The target is a YbhB/YbcL family Raf kinase inhibitor-like protein.

Target sequence: MTDQTQATNDPCYALPEVPSFELRSSTVADGTPFAEAQYSGVFGVPGGRDISPELTWSGFPDDTRSFIVTVFDPDAPTGSGFWHWAVGNIPATTTHLVEDAGSESRELLPAGAVAFPNDAGLARYIGAAPPAGSGVHRYHITVTALDVARLDLDSGASPALLGFTAGPHTIARATLVAYAGE

Starting binder: RRRRERFDNYTEEQVQEVARELYRAVSEDLDEFEELHEDLVEFLAEIDSPPEIKRLLIAFMAFYYALYLAFRRR

Predicted starting complex, target first:
Amino acid sequence: MTDQTQATNDPCYALPEVPSFELRSSTVADGTPFAEAQYSGVFGVPGGRDISPELTWSGFPDDTRSFIVTVFDPDAPTGSGFWHWAVGNIPATTTHLVEDAGSESRELLPAGAVAFPNDAGLARYIGAAPPAGSGVHRYHITVTALDVARLDLDSGASPALLGFTAGPHTIARATLVAYAGE
Amino acid sequence: RRRRERFDNYTEEQVQEVARELYRAVSEDLDEFEELHEDLVEFLAEIDSPPEIKRLLIAFMAFYYALYLAFRRR
Repeated sequence: MTDQTQATNDPCYALPEVPSFELRSSTVADGTPFAEAQYSGVFGVPGGRDISPELTWSGFPDDTRSFIVTVFDPDAPTGSGFWHWAVGNIPATTTHLVEDAGSESRELLPAGAVAFPNDAGLARYIGAAPPAGSGVHRYHITVTALDVARLDLDSGASPALLGFTAGPHTIARATLVAYAGE
Repeated sequence: RRRRERFDNYTEEQVQEVARELYRAVSEDLDEFEELHEDLVEFLAEIDSPPEIKRLLIAFMAFYYALYLAFRRR
């Protein structure tokens, strides 16, 4: 049985139901806050380093051919949240991204992977940036398993277009939720 | 006469300084934030920076402005 009866504030509620799999991070446990390193120096947060979390996943379907990794804040008051990171075309043989794989250099991403522009217009991970008094924001870290090896997208595609294009090919999804702000 | 050269090359450091000022102001003084934001909007209309620099400035200006509006309603 799926989790359809629990969804109300889940930003993935409108998405087609698919099997889940395991996603873990040595950087941040599910339901816990980011450290300062995961906050945004680019956005001027003191102590922010824009260092993407380490991610490890397993238990996805055997017919998986590629993955997408995204980091999304549904609580940002923009009308459509804020995409902090979007990476596609991750090969099925990759089940781990090292800490800071979302760096500007992209050297730590697997061959063939594409970093798409986040909502700051940068093809990298941008950290959390909630000002004091803004409340706690959820950061949905999602690995999406696809049944195709590549999505044929321009490297400048938005995270929304990435999600739209990935939809027909999505066969499983894993999510870990981190928090930032107070 | 040297004003244009001052704005020809926005450095990464200058962009980060703007981000820090917006972060501080939205956290500490919403009236100061409003004035800073208005000044930056006018500044962006006048500068001749590379498009990638303008896009980044616009991105965090828009982000913090949305938060400012949410805070102001309190």

Nothing here is measured at the bench: structures and binding outcomes are both predictions.

## Design 1: F63Y, Y64T, L67Q

Following F63Y, Y64T and L67Q in binder helix 4, the target is predicted to be bound worse than by the starting sequence, which remains the template (the best design so far).

In the template, F63 touches target F43, F82 and A129, and L67 touches target P77 and P131. Y64 rests against target F43 and P131 and hydrogen-bonds to the F43 backbone. The variant cannot be placed reliably, and no single swap can be blamed.

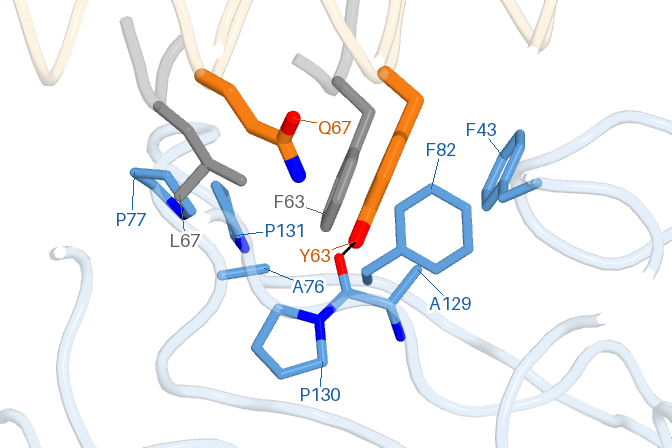
F63Y and L67Q, with old side chains gray, new ones orange, and target residues, including F43, P77, F82 and P131, blue. These views use one predicted model apiece and draw its polar contacts as dashes; some don't hold up in repeat predictions, and the text doesn't count them.

## Design 2: L67N

The predicted outcome of L67N for target engagement is a large improvement. Asparagine meets the same target prolines as leucine, P77 and P131. Elsewhere, binder S27 gains a hydrogen bond to the target's A132 backbone, and binder F60 takes over from L56 in touching target V42. The benefit may come from a subtle reseating, since the local contacts don't explain it. This becomes the template.

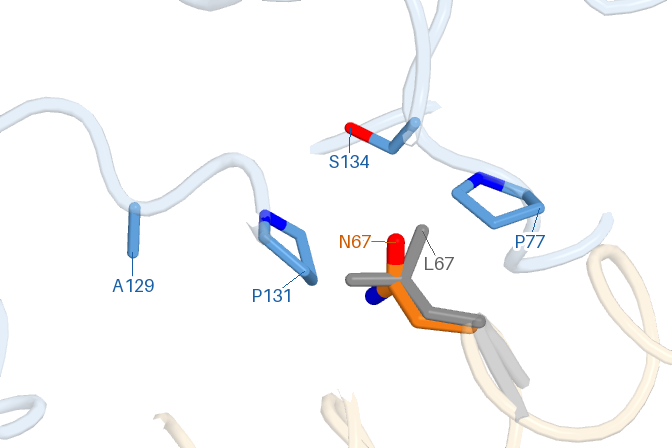
L67N beside target P77, A129, P131 and S134.

## Design 3: F60Y

With F60Y in helix 4, binding is expected to fall sharply relative to the template. Both rings lie against target V42 and F43, and tyrosine even adds a hydrogen bond to the V42 backbone. Fitting a hydroxyl against this greasy patch may cost more than the bond repays. F60 stays.

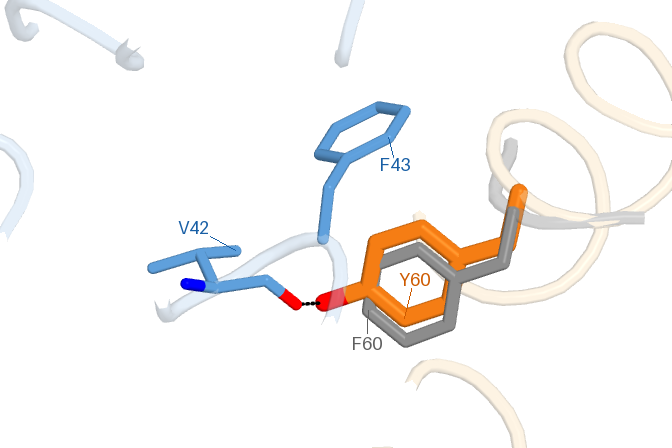
F60Y beside target V42 and F43.

## Design 4: F60I

The F60I variant is a keeper, predicted to bind far better. Isoleucine still touches target V42 and F43, and binder L56 regains V42. A smaller aliphatic side chain plausibly lets the helix settle better against this loop. The gain comes despite binder E12 approaching the similarly charged target E104, and the template now carries I60 and N67.

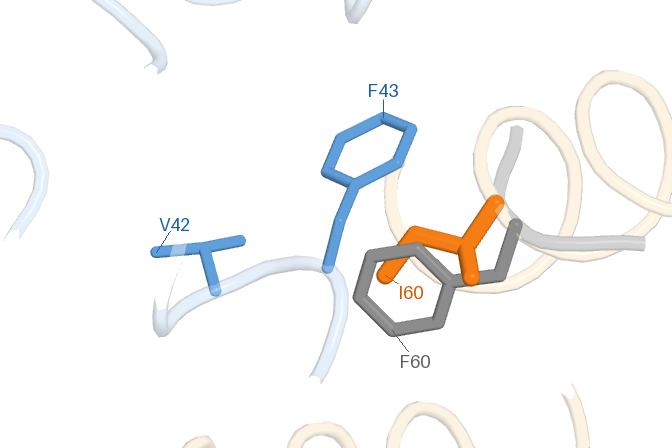
F60I beside target V42 and F43.

## Design 5: E5R, F63Y, F71L

Following E5R, F63Y and F71L, the target is predicted to be bound better than by the template, so all three carry forward.

Y63 keeps the ring's contacts with target F43, F82 and A129 and adds a hydrogen bond to the A129 backbone. L71 retains target S134 but gives up P131 and G133, while binder A66 picks up target T78. Position 5, in helix 1, has no lasting target contact either way. The new bond is a tempting explanation, but F63Y is never tested alone.

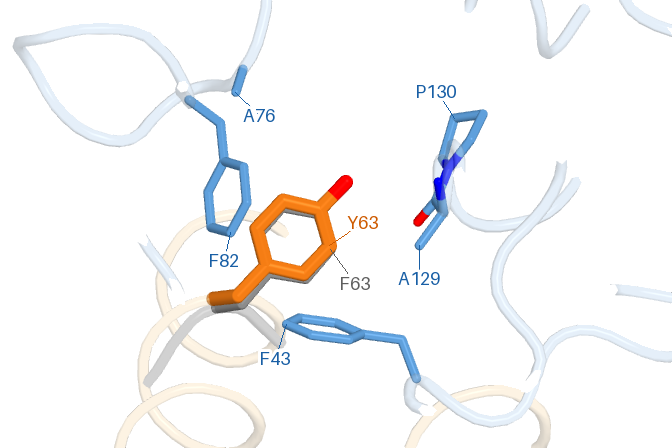
F63Y among target F43, A76, F82, A129 and P130.

## Design 6: S27Y

The computed outcome of S27Y, in helix 2, is a large loss of binding. Like serine, tyrosine touches target A132 and bonds to its backbone. However, binder Y23 and V26 both lose target P131, and binder L71 loses target S134. The bulky ring probably props its neighbours away from this loop, and S27 stays.

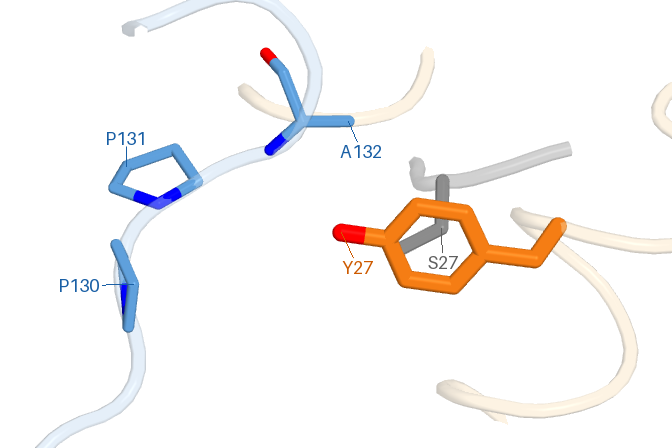
S27Y beside target P130, P131 and A132.

## Design 7: R20Q

With R20Q in helix 2, binding is expected to stay about level with the template. Either side chain lies against target G44, suggesting that the positive charge matters little. Binder Q16 gains a hydrogen bond to the target's G41 backbone without evident benefit. The template keeps R20.

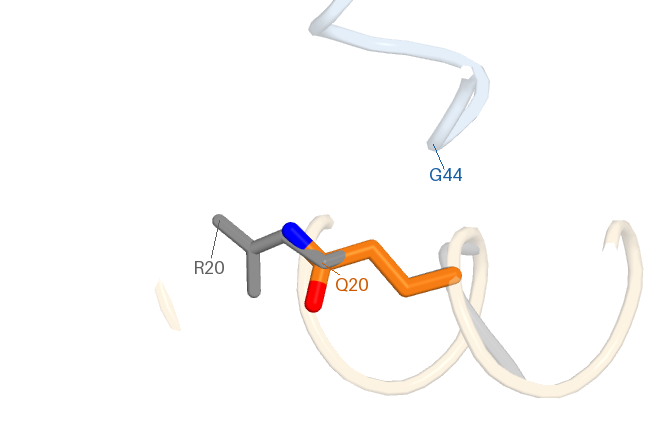
R20Q beside target G44.

## Design 8: A19L, L56V, A70F

The A19L, L56V, A70F variant is one to drop, with weaker predicted binding. A19 sits against target F43, whereas the larger leucine only grazes that loop. Shortening L56 to valine keeps target L122 but loses V42, and F70 merely touches target P77, as alanine does. Binder Y23 also loses target P131. Poorer packing around target V42 and F43 is a plausible cause, though the swaps can't be separated.

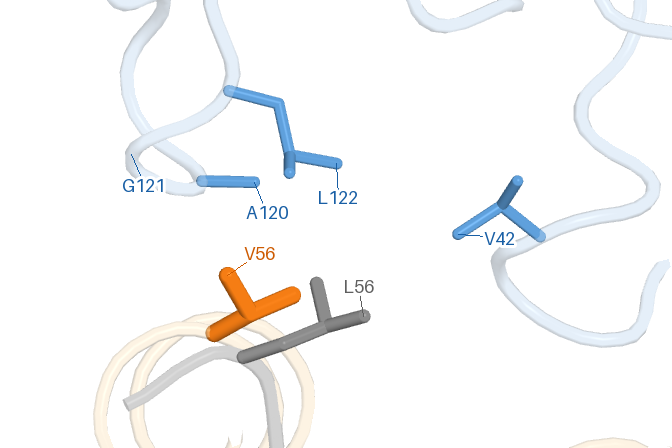
L56V near target V42, A120, G121 and L122.

## Design 9: A66P

Following A66P, the target is predicted to be bound worse than by the template. This position's contact moves from target T78 to P77, and binder Q16 bonds to the target's G41 backbone. Proline lacks the amide hydrogen that a helix uses for its own bonding, so strain in helix 4 is a likely reason. A66 stays.

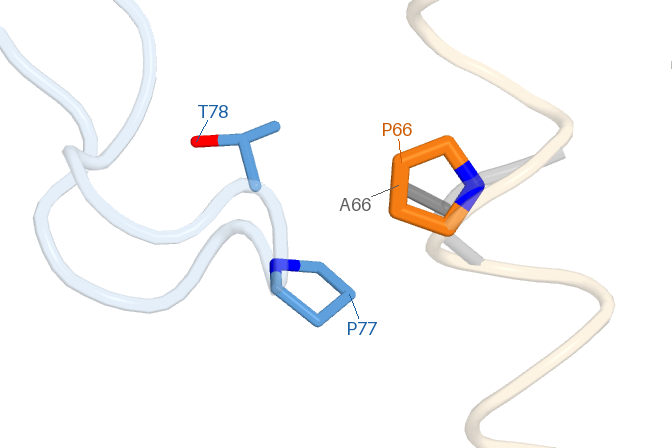
A66P beside target P77 and T78.

## Design 10: Q16S, A59E, Y63L

The modelled outcome of Q16S, A59E and Y63L is a large loss of engagement, and none is kept. L63 holds on to target F43 but loses F82 and A129, hydrogen bond included. E59 only brushes target A120, where alanine fits closely.

The binder shifts, pulling its Y23 and V26 off target P131 and breaking the bond from its S27 to target A132. New hydrogen bonds (binder S16 to target G41, binder N67 to target A132) and a salt bridge from binder E12 to target R124 evidently fail to compensate.

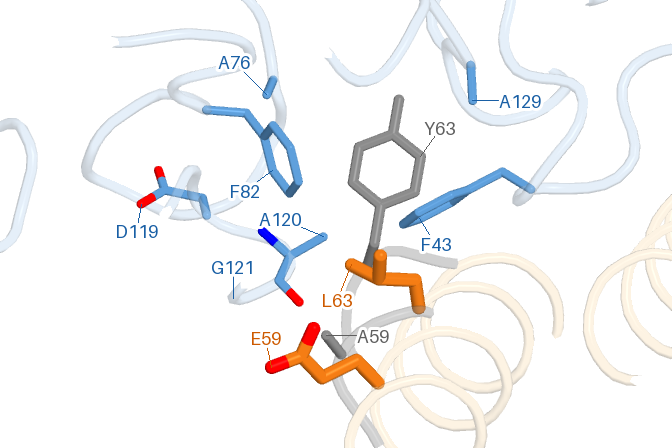
Y63L and A59E with target residues including F43, F82, A120 and A129.

## Design 11: D48K

With D48K, binding is expected to stay roughly level. Neither side chain at this binder loop position makes a persistent target contact, which probably explains why reversing the charge does so little. The template is unchanged.

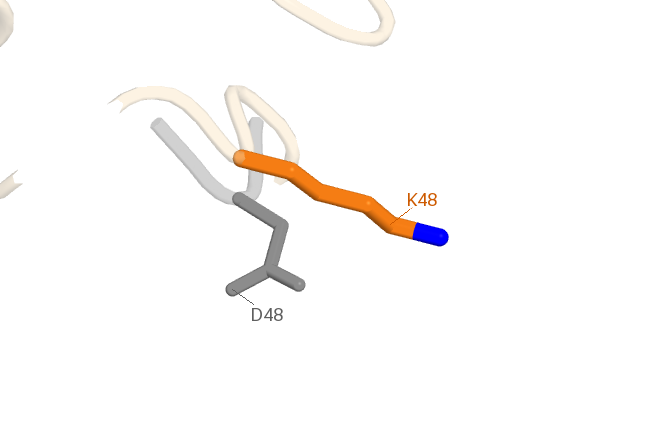
D48K, with no target residue near enough to draw.

## Design 12: N67F

The N67F variant brings no real gain or loss in predicted binding. The ring keeps target P77 and P131 and also reaches A76, S134 and H137, so touching more doesn't automatically help. Since phenylalanine matches asparagine, a simple preference for polarity can't explain leucine's poorer showing. N67 stays.

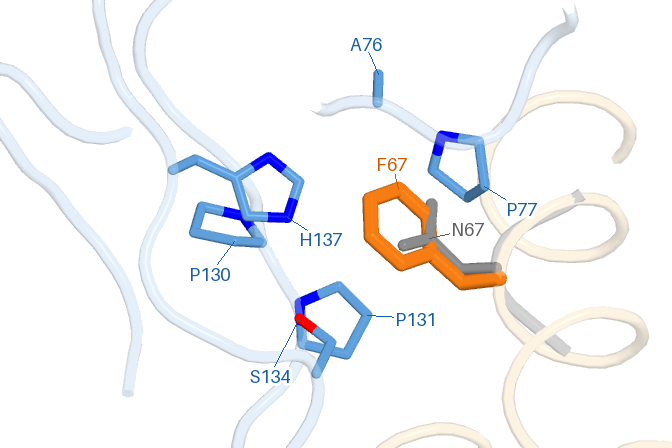
N67F among target A76, P77, P130, P131, S134 and H137.

## Design 13: Y23V

Following Y23V in helix 2, the target is predicted to be bound far worse than by the template. Y23 spans two target loops, touching G44, V45 and P46 on one and P131 on the other. Valine is presumably too short to bridge them, although the variant yields no trustworthy binding arrangement to inspect. Y23 stays.

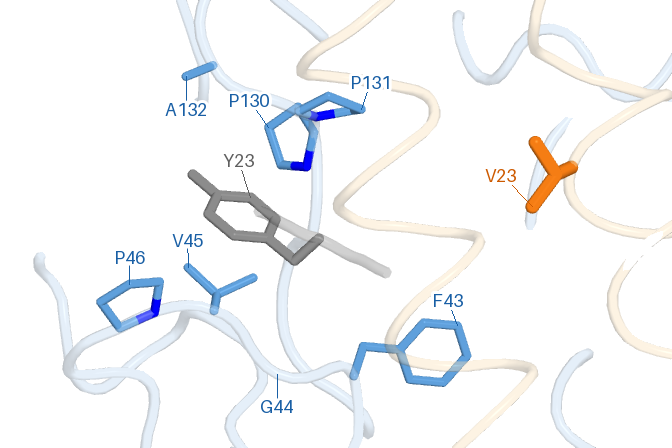
Y23V laid onto the template's pose, with target residues including G44, V45, P46 and P131.

## Design 14: S27D

The predicted outcome of S27D for engagement is a loss. Aspartate keeps the hydrogen bond to the target's A132 backbone but no longer nestles against that residue, and binder Y23 loses target P131. Together with S27Y, this suggests that the position needs small size as well as the bond. The template keeps serine.

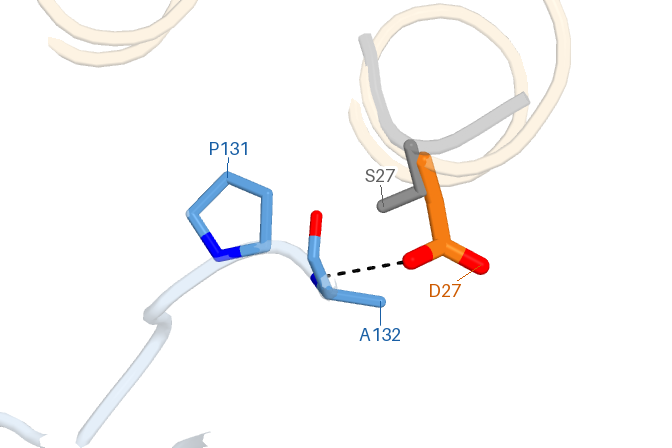
S27D beside target P131 and A132.

## Design 15: Y64I, A66Y, N67Y

With Y64I, A66Y and N67Y, binding is expected to drop steeply, so the template stands. I64 hardly reaches target F43, losing both the backbone hydrogen bond and target P131. Binder S27 also leaves target A132, and binder L56 leaves target V42.

Meanwhile, Y66 adds target P77, and Y67 spreads onto target P130 and S134 and bonds to H137. Losing Y64 may outweigh those additions, but crowding by the new rings could also contribute.

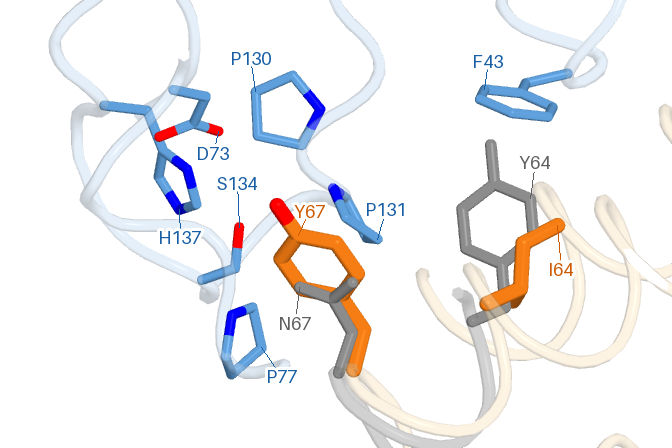
N67Y and Y64I with target residues including F43, P77, P131 and H137.

## Design 16: A19G, P50S, I60R

The A19G, P50S, I60R variant is a drop, predicted to bind far worse. G19 only skims target F43 and may loosen helix 2, while loop position 50 has no stable target contact before or after. R60 touches target V42 and F43 and bonds to the V42 backbone, but binder L56 loses V42. That echoes F60Y, another polar group on a hydrophobic patch, though arginine's share of the loss is unknown.

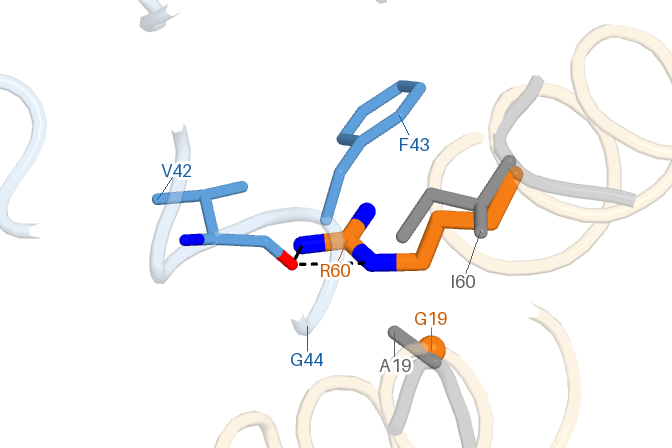
I60R and A19G beside target V42, F43 and G44.

## What the predictions favor

The best overall is design 5, which carries E5R, F60I, F63Y, L67N and F71L and is predicted to bind far better than the start.

Final binder: RRRRRRFDNYTEEQVQEVARELYRAVSEDLDEFEELHEDLVEFLAEIDSPPEIKRLLIAIMAYYYANYLALRRR

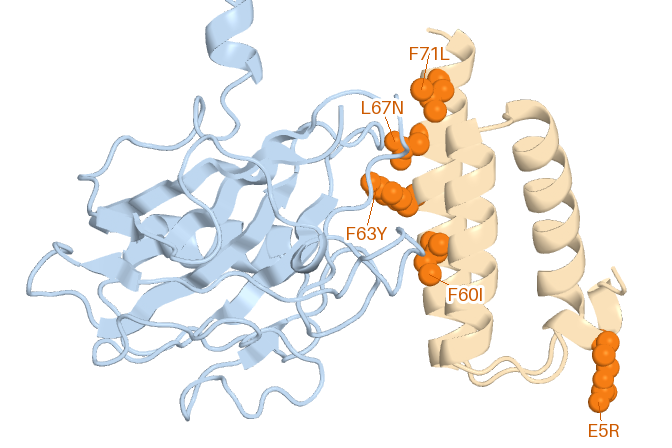
The whole final complex, with the target pale blue, the binder pale orange, and side chains that differ from the start as orange spheres.

The modelled site is mostly target loops, gripped by binder helices 2 and 4 through packing and hydrogen bonds to the target backbone. Single swaps give the clearest guidance. They favor a compact hydrophobe, isoleucine, at 60 against target F43, a tyrosine at 23 bridging two loops, and a small serine at 27 bonding to target A132. At 67, asparagine does far better than leucine, and phenylalanine about matches asparagine.

Less directly, combined swaps favor tyrosines at 63 and 64, bonding to the backbones of target A129 and F43. They also support keeping leucine at binder position 56 and alanine at 19 and 59. Charge at binder positions 20 and 48 appears to matter little.

The predictions argue against large polar side chains at 60, bulk or negative charge at 27, a short side chain at 23, and proline at 66. An extra hydrogen bond or contact is no assurance of better predicted binding, especially when it costs packing around target F43 or P131.